# Side-chain changes in a minibinder for a molybdopterin synthase subunit

The target is the molybdopterin synthase sulfur carrier subunit from a Gemmatimonadota bacterium.

Target sequence: MSNRSSVTVVVPSSLRELTGGRTRLQLQARSVEEVLAQIRESEPLLAGRLFADGGEVRGFINVFVDGTEIRHLEPACRELRSGAVVTIVPSVAGG

Starting binder: DLTYDPKDLSPRGYAAFGRVVKDWYAMLAEAKKKMGKEEYKRFFEEQFEVLERKLEEVVRADRAQ

Predicted starting complex, target first:
């Protein structure tokens, strides 16, 4: 079993009230999927903004790992190493 | 609906917000072609801070009117 990695989640400052004023969350996680699951468990207000009722990331939100959008990552590349930065970025329709 | 929904902006606010985001994505696409992996990671992190300040100003200006 791989050890969990130290991962920073960067939250848009416009959403900081949903995390008690934090724009950086420090997590221990092995994968992007684990990061998202931990957000759902530990940050319910933020999760409400990020995830639709079906559990998918909302269309006006993009999630990046070290500058690469997660939907462009191969499943094998979703494993995280210590120092990885997961960034939540706004999007707009038509962009 | 929840936070950061474009529907919460006026038509002018939505247009300004969209332009800022589109320009930012276009700039990243060009930068990614020119930079090494670690340089791009650092550049992305820096430019996200810039994006946030620009978007905060758009939203603030829209709400103040």
């Amino acid at each position: 079993m791989s050890n969990r990695s130290s991962v920073t989640v960067v939250v848009p400052s416009s959403l900081r009230e949903l995390t008690g004023g934090r724009t950086r969350l420090q997590l221990q996680a092995r994968s992007v999927e684990e990061v998202l699951a931990q957000i759902r468990e530990s940050e319910p207000l933020l999760a409400g903004r990020l995830f639709a009722d079906g559990g998918e990331v909302r269309g006006f939100i993009n999630v990046f790992v070290d500058g690469t959008e997660i939907r462009h990552l191969e499943p094998a590349c979703r494993e995280l190493r210590s120092g990885a930065v997961v960034t939540i970025v706004p999007s707009v329709a038509g962009g | 609906d929840l936070t950061y929904d474009p529907k919460d902006l006026s038509p002018r606010g939505y247009a300004a917000f969209g332009r800022v985001v589109k320009d930012w994505y276009a700039m990243l696409a060009e930068a990614k072609k020119k930079m090494g992996k670690e340089e791009y990671k650092r550049f992305f992190e820096e430019q996200f801070e810039v994006l946030e300040r620009k978007l905060e100003e758009v939203v603030r200006a829209d709400r103040a009117q």

All structures here are computed rather than measured, so read every effect on binding as a prediction.

## The N-terminal loop and the second helix

With K7A, in the binder's N-terminal loop, the modelled interface improves greatly over the starting design. Neither lysine nor alanine keeps a steady hold on the target, so direct contacts do not explain the gain. Nearby, binder Asp1 gains a salt bridge to target Arg16, and binder Thr3 meets target Ser14, suggesting that a small side chain lets the loop settle differently. This candidate becomes the reference, the design on which further changes are made and judged.

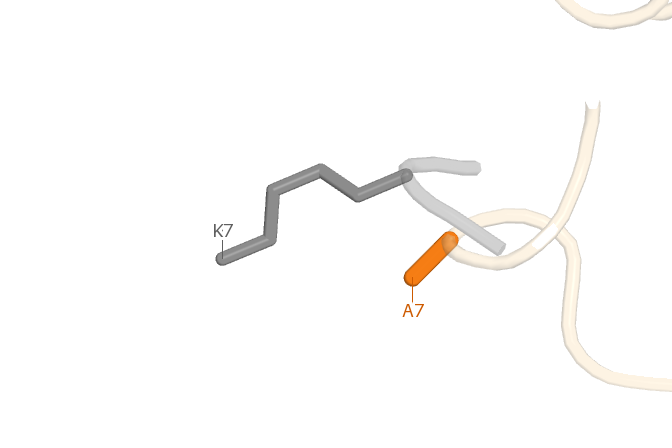
K7A, with the old side chain gray and the new one orange; target residues, blue in close-ups, are too distant to appear here. The close-ups each come from a single predicted structure, whose polar contacts are dashed; the text follows the consensus of the predictions, so the two can differ.

D5N/K41E comes out far behind in the prediction. In the loop, binder Asp5 has a salt bridge to target Arg49, which neutral asparagine only grazes. On the second helix, binder Lys41 pairs with target Asp66, touches target Val85 and hydrogen bonds to the backbone of target Gly83. Glutamate keeps only the Asp66 contact, placing acid beside acid, and the binder shifts. Either broken charge pair could be responsible, and neither change is kept.

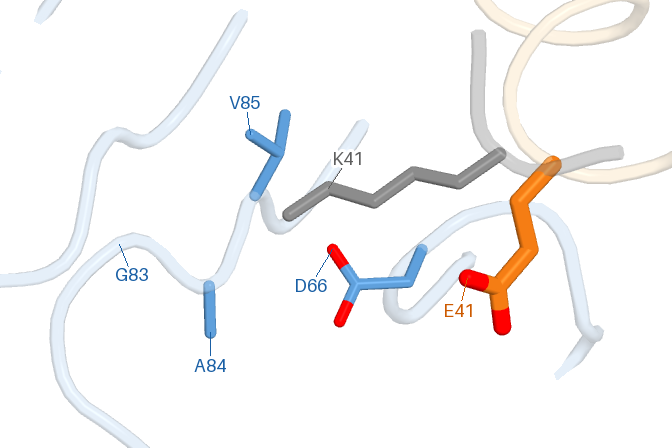
K41E beside target Asp66, Gly83, Ala84 and Val85.

D1S/L51Y is a better predicted binder than the reference. Binder Ser1 trades the aspartate's salt bridge with target Arg16 for a hydrogen bond and also rests against target Ser13. On the second helix, where Leu51 hardly reaches target Val89, tyrosine lies against it and hydrogen bonds to the backbone of target Pro90. A longer ring with a polar tip plausibly suits this spot, though the two changes cannot be credited separately. Both join K7A in the reference.

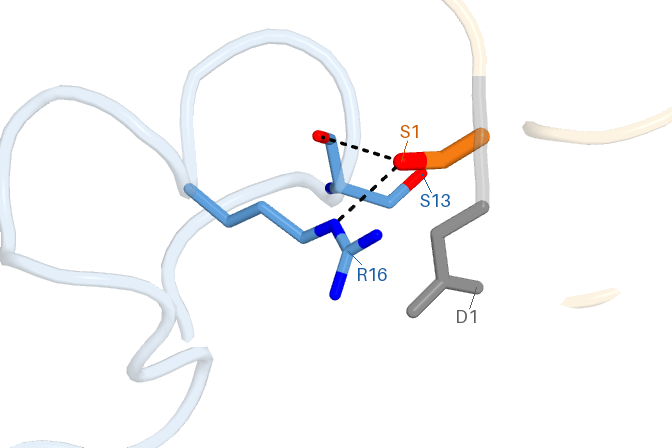
D1S with target Ser13 and Arg16.

T3N leaves the prediction essentially level. Binder Thr3 leans on target Glu17, whereas asparagine only skims that residue and target Ser14. This loop contact appears to contribute little, and the reference keeps threonine.

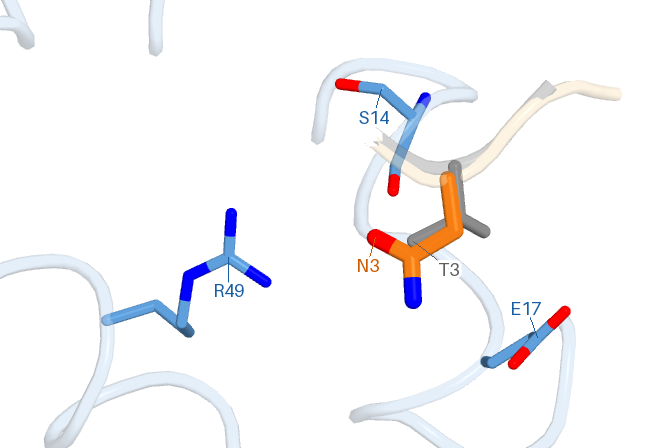
T3N near target Ser14, Glu17 and Arg49.

## Aromatic contacts and the loop beside target Phe60

F17L, on the first helix, makes the modelled interface deteriorate sharply. Binder Phe17 lies across target Ser91 and Val92, near the target's C-terminus. Leucine leaves both and only brushes target Asn62 as the binder shifts position. Hydrophobicity alone seems insufficient here without the ring's reach and flat face.

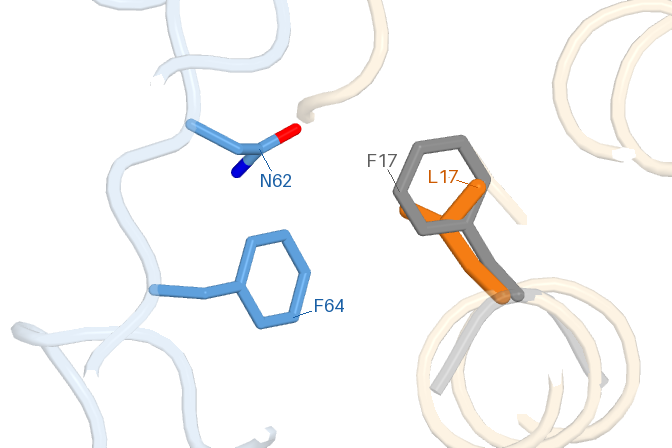
F17L with target Asn62 and Phe64, the old binder laid onto the new pose.

The loop change Y4R gives a poorer predicted binder. Binder Tyr4 sits against target Ser14 while its backbone hydrogen bonds to target Arg49. Arginine keeps neither interaction and makes only glancing contact with target Phe60. Losing the ring, or adding positive charge near target Arg49, may displace the loop.

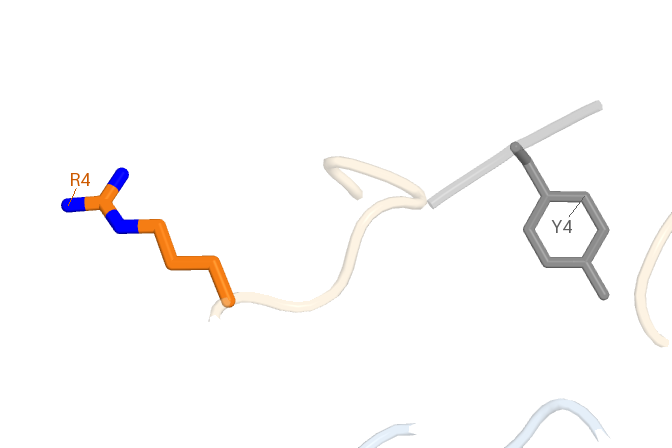
Y4R, with the old binder laid onto the new pose and no target residue close enough to draw.

A7D also falls behind in the prediction. In the current reference, binder Ala7 touches target Phe60, but aspartate finds no lasting partner. Binder Tyr4 meanwhile moves from target Ser14 to target Pro90 and Ser91. A methyl group is probably a better neighbour for the aromatic ring than a carboxylate, which prefers to stay in water.

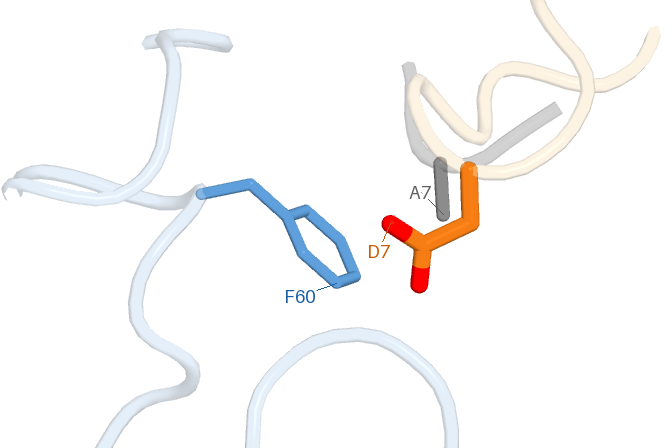
A7D next to target Phe60.

On the second helix, F48W yields a much poorer predicted binder. Binder Phe48 covers a largely nonpolar patch formed by target Val10, Pro12, Thr87, Val89 and Pro90. Tryptophan touches the same residues, so these contacts do not explain the drop. Its bulk may subtly alter how the binder sits, as the distant loop loses its links to target Arg16 and Glu17.

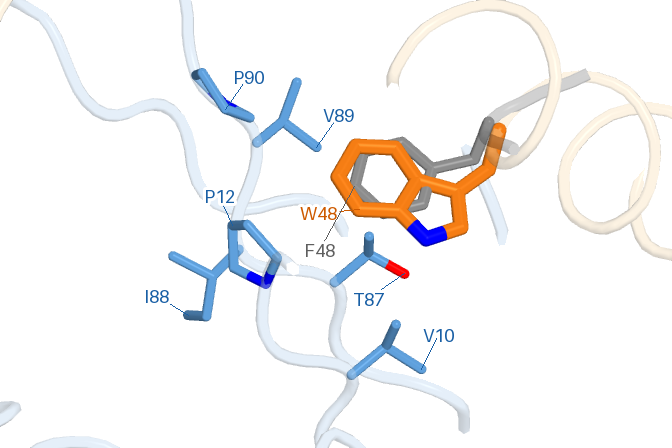
F48W among target Val10, Pro12, Thr87, Val89 and Pro90.

F48Q lands far behind in the prediction as well. No reliable bound arrangement emerges, so the glutamine's contacts cannot be described. A polar amide is presumably a poor cover for the patch beneath binder Phe48. Together with the tryptophan result, this suggests that both size and nonpolar character matter.

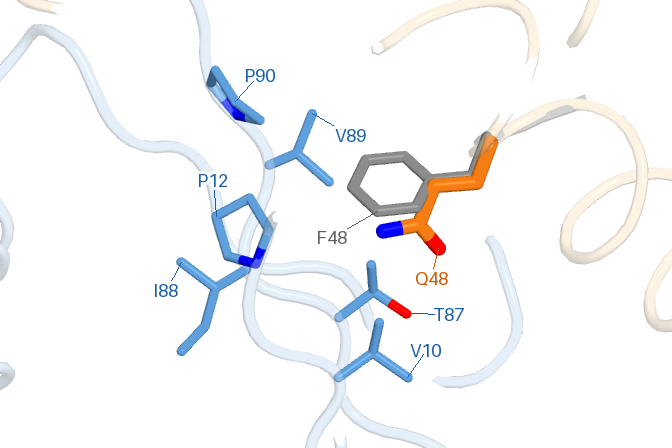
F48Q laid onto the earlier design's pose, with target Val10, Pro12, Thr87, Val89 and Pro90.

With F17H, the modelled interface deteriorates markedly. Histidine retains the contact with target Val92 but gives up target Ser91, and binder Trp24, farther along the first helix, comes away from target Phe64 and Val89. Since neither leucine nor a smaller, more polar ring substitutes well, position 17 seems to need a broad nonpolar ring. Phe17 stays.

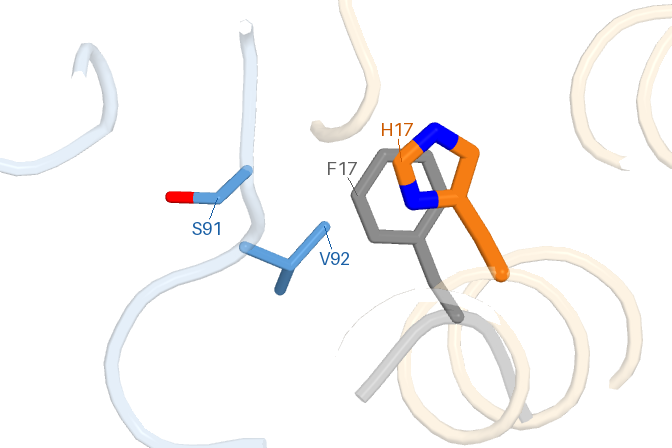
F17H alongside target Ser91 and Val92.

Back in the loop, D5E is a poorer predicted binder. Binder Asp5 now only grazes target Arg49 and Phe60 in the reference, and the longer glutamate lies more fully against Phe60. However, binder Ser1, Thr3 and Tyr4 lose interactions with target Arg16, Glu17 and Ser14, respectively. The charge is unchanged, which points to side-chain length or loop shape as the cause.

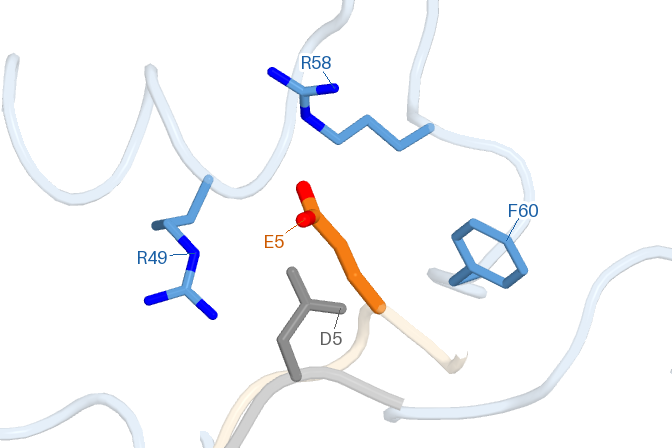
D5E with target Arg49, Arg58 and Phe60.

P6Y trails the reference by a wide margin in the prediction. Binder Pro6 rests on target Phe60, while tyrosine reaches target Pro90 instead, and binder Ser1 loses its hydrogen bond to target Arg16. Proline restricts the backbone, so replacing it may cost both an aromatic contact and some of the loop's preformed shape.

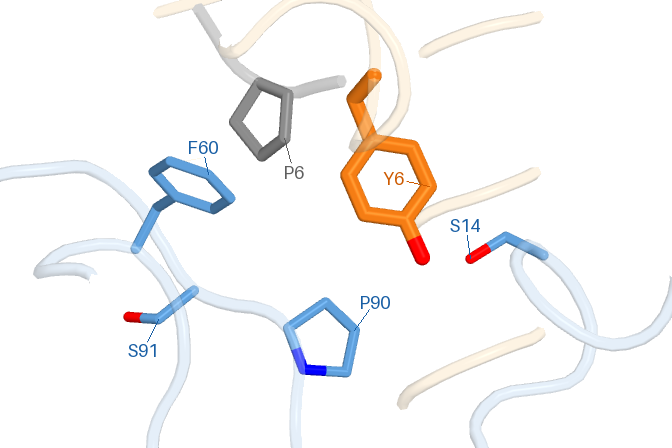
P6Y amid target Ser14, Phe60, Pro90 and Ser91.

V21A, on the first helix, makes no real difference to the prediction. Binder Val21 contacts target Ser91 and Val92, whereas alanine scarcely reaches Ser91. Binder Trp24 loses target Phe64, but binder Phe17 gains target Pro90, which may compensate. The position tolerates a smaller residue, though the reference retains valine.

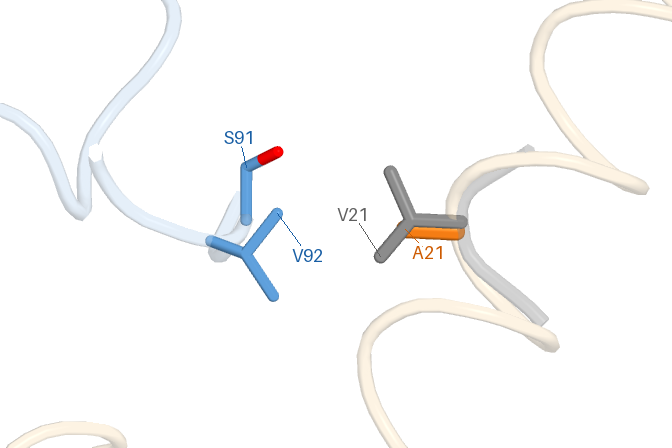
V21A facing target Ser91 and Val92.

## Around target Ser13 and Ser14

A7Q/E52R is a far poorer predicted binder. In the loop, glutamine loses the alanine's contact with target Phe60, as aspartate does. On the second helix, binder Glu52 hydrogen bonds to both the backbone and side chain of target Ser13. Arginine lies along target Pro12 and Ser13 and keeps the side-chain bond but not the backbone one. Swapping a hydrogen-bond acceptor for a donor may spoil that fit, but either change could account for the drop.

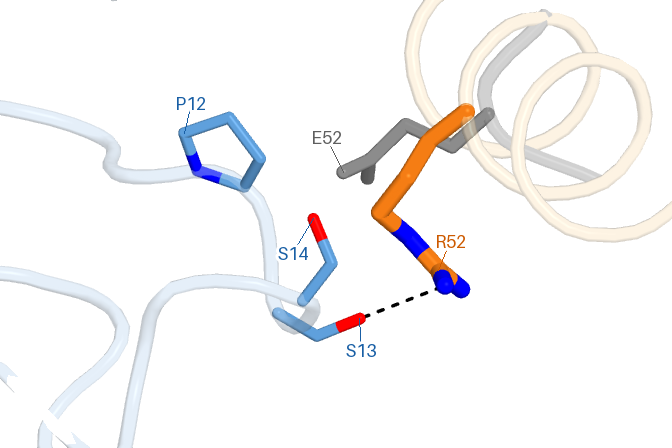
E52R beside target Pro12, Ser13 and Ser14.

The modelled interface also deteriorates steeply with L2K/E52M. In the loop, binder Leu2 has only a faint contact with target Ser14, and lysine has no stable one. Binder Met52 gains nonpolar contacts with target Pro12, Val89 and Pro90 but forfeits the glutamate's hydrogen bonds to target Ser13. Binder Tyr4 also rearranges, losing its backbone bond to target Arg49. Both replacements of Glu52 hint that its polar bonds matter, although neither is tested alone.

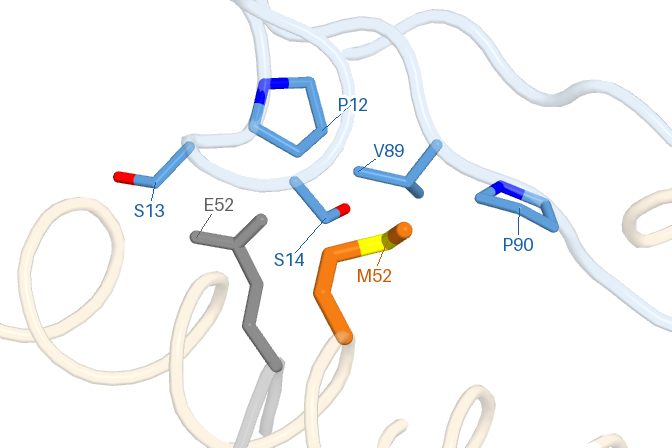
E52M with target Pro12, Ser13, Ser14, Val89 and Pro90.

L55E, a helical turn farther on, comes out far behind in the prediction. Binder Leu55 sits against target Pro90, while glutamate turns to target Ser14 and hydrogen bonds to its backbone and side chain. Binder Phe48 loses its contact with target Pro90, binder Tyr51 its bond to that residue's backbone, and binder Glu52 its bond to the target Ser13 side chain. The new hydrogen bonds apparently cannot repay the disruption around the proline.

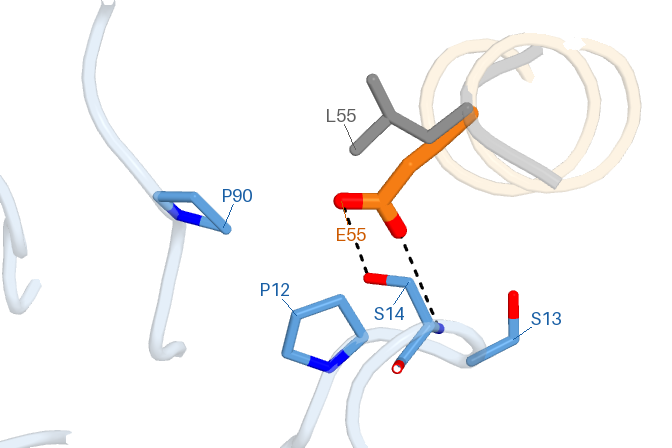
L55E with target Pro12, Ser13, Ser14 and Pro90, the old binder laid onto the new pose.

## The flanks near target Arg49 and Phe64

D5Y produces a much poorer predicted binder. Tyrosine loses even the light contacts of binder Asp5 with target Arg49 and Phe60, and neighbouring Tyr4 loses its backbone bond to target Arg49. Taken with D5E, this suggests that a short acidic side chain helps position the loop even when it touches little itself.

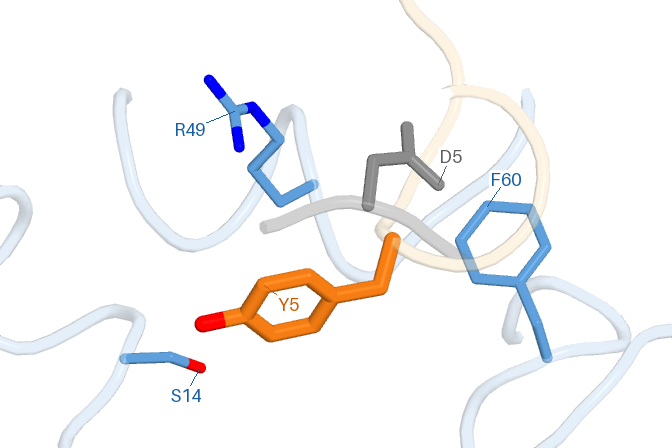
D5Y near target Ser14, Arg49 and Phe60.

Y25K, on the first helix, comes out ahead in the prediction. Binder Tyr25 hydrogen bonds to target Asn62 and leans on target Phe64. Lysine instead forms a salt bridge with target Glu69 and a hydrogen bond to the backbone of target Gly95, which seem to outweigh the nearby positive charge of target Arg71. Binder Ser1 loses its bond to target Arg16, and binder Thr3 its close fit against target Glu17, so those same losses are unlikely to explain the earlier setbacks by themselves. Y25K is carried into the reference.

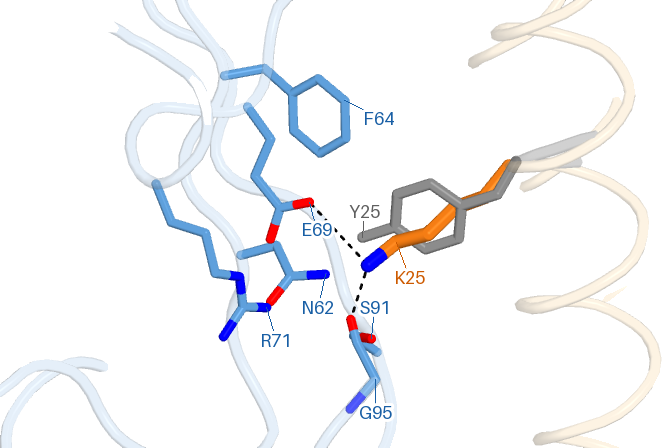
Y25K among target Asn62, Phe64, Glu69, Arg71 and Gly95.

With L28M, the modelled interface holds about steady. Binder Leu28, on the first helix, only brushes target Phe64, and methionine makes no persistent contact. The position appears peripheral, and leucine remains.

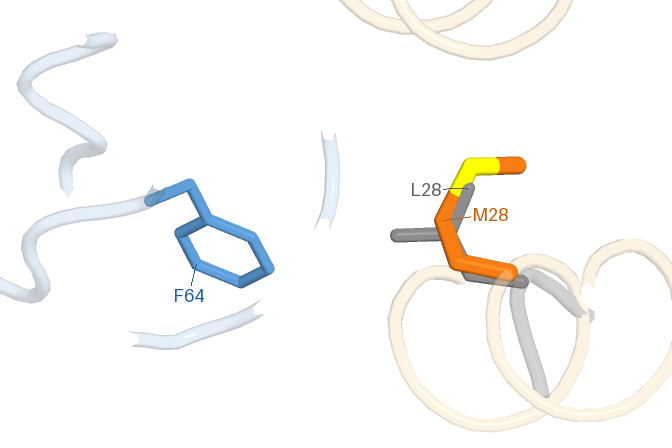
L28M near target Phe64.

## The whole interface

The best design overall carries D1S/K7A/Y25K/L51Y. It is a far better predicted binder than the starting design, and its interface is modelled with confidence.

Final binder: SLTYDPADLSPRGYAAFGRVVKDWKAMLAEAKKKMGKEEYKRFFEEQFEVYERKLEEVVRADRAQ

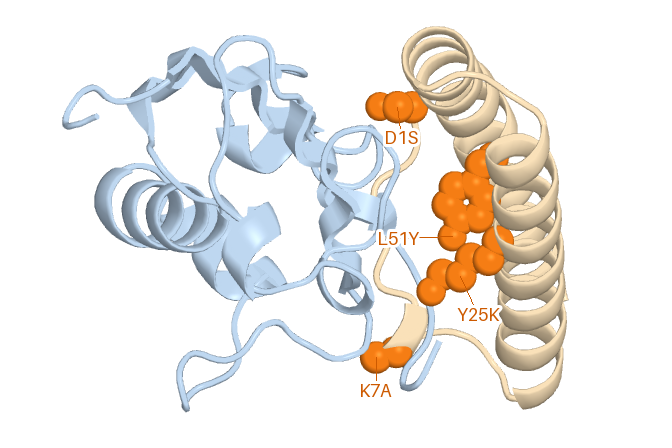
The final complex, with the target pale blue, the binder pale orange and the side chains changed by D1S/K7A/Y25K/L51Y as orange spheres.

The predictions favor a closely fitted nonpolar centre: binder Phe48 over target Pro12, Thr87, Val89 and Pro90, binder Phe17 against target Ser91 and Val92, and binder Leu55 on target Pro90. Binder Tyr51 adds a backbone hydrogen bond beside this centre, though its benefit is seen only together with Ser1.

Around the edge, they favor complementary polar groups, most clearly binder Lys25 near target Glu69. Binder Lys41 at target Asp66 and binder Glu52 at target Ser13 also look worth keeping, on the weaker evidence of paired changes. In the binder's loop, the preferred pattern is an aromatic Tyr4, a short acidic Asp5, a rigid Pro6 and a small Ala7, the last two against target Phe60. Binder positions 3, 21 and 28 tolerate the modest changes tried.

The predictions argue against resizing the binder's Phe17 or Phe48, putting polar groups into the nonpolar centre, lengthening the side chain at position 5, or placing a charge at position 7. New contacts are not expected to strengthen binding when they come at the cost of that central fit.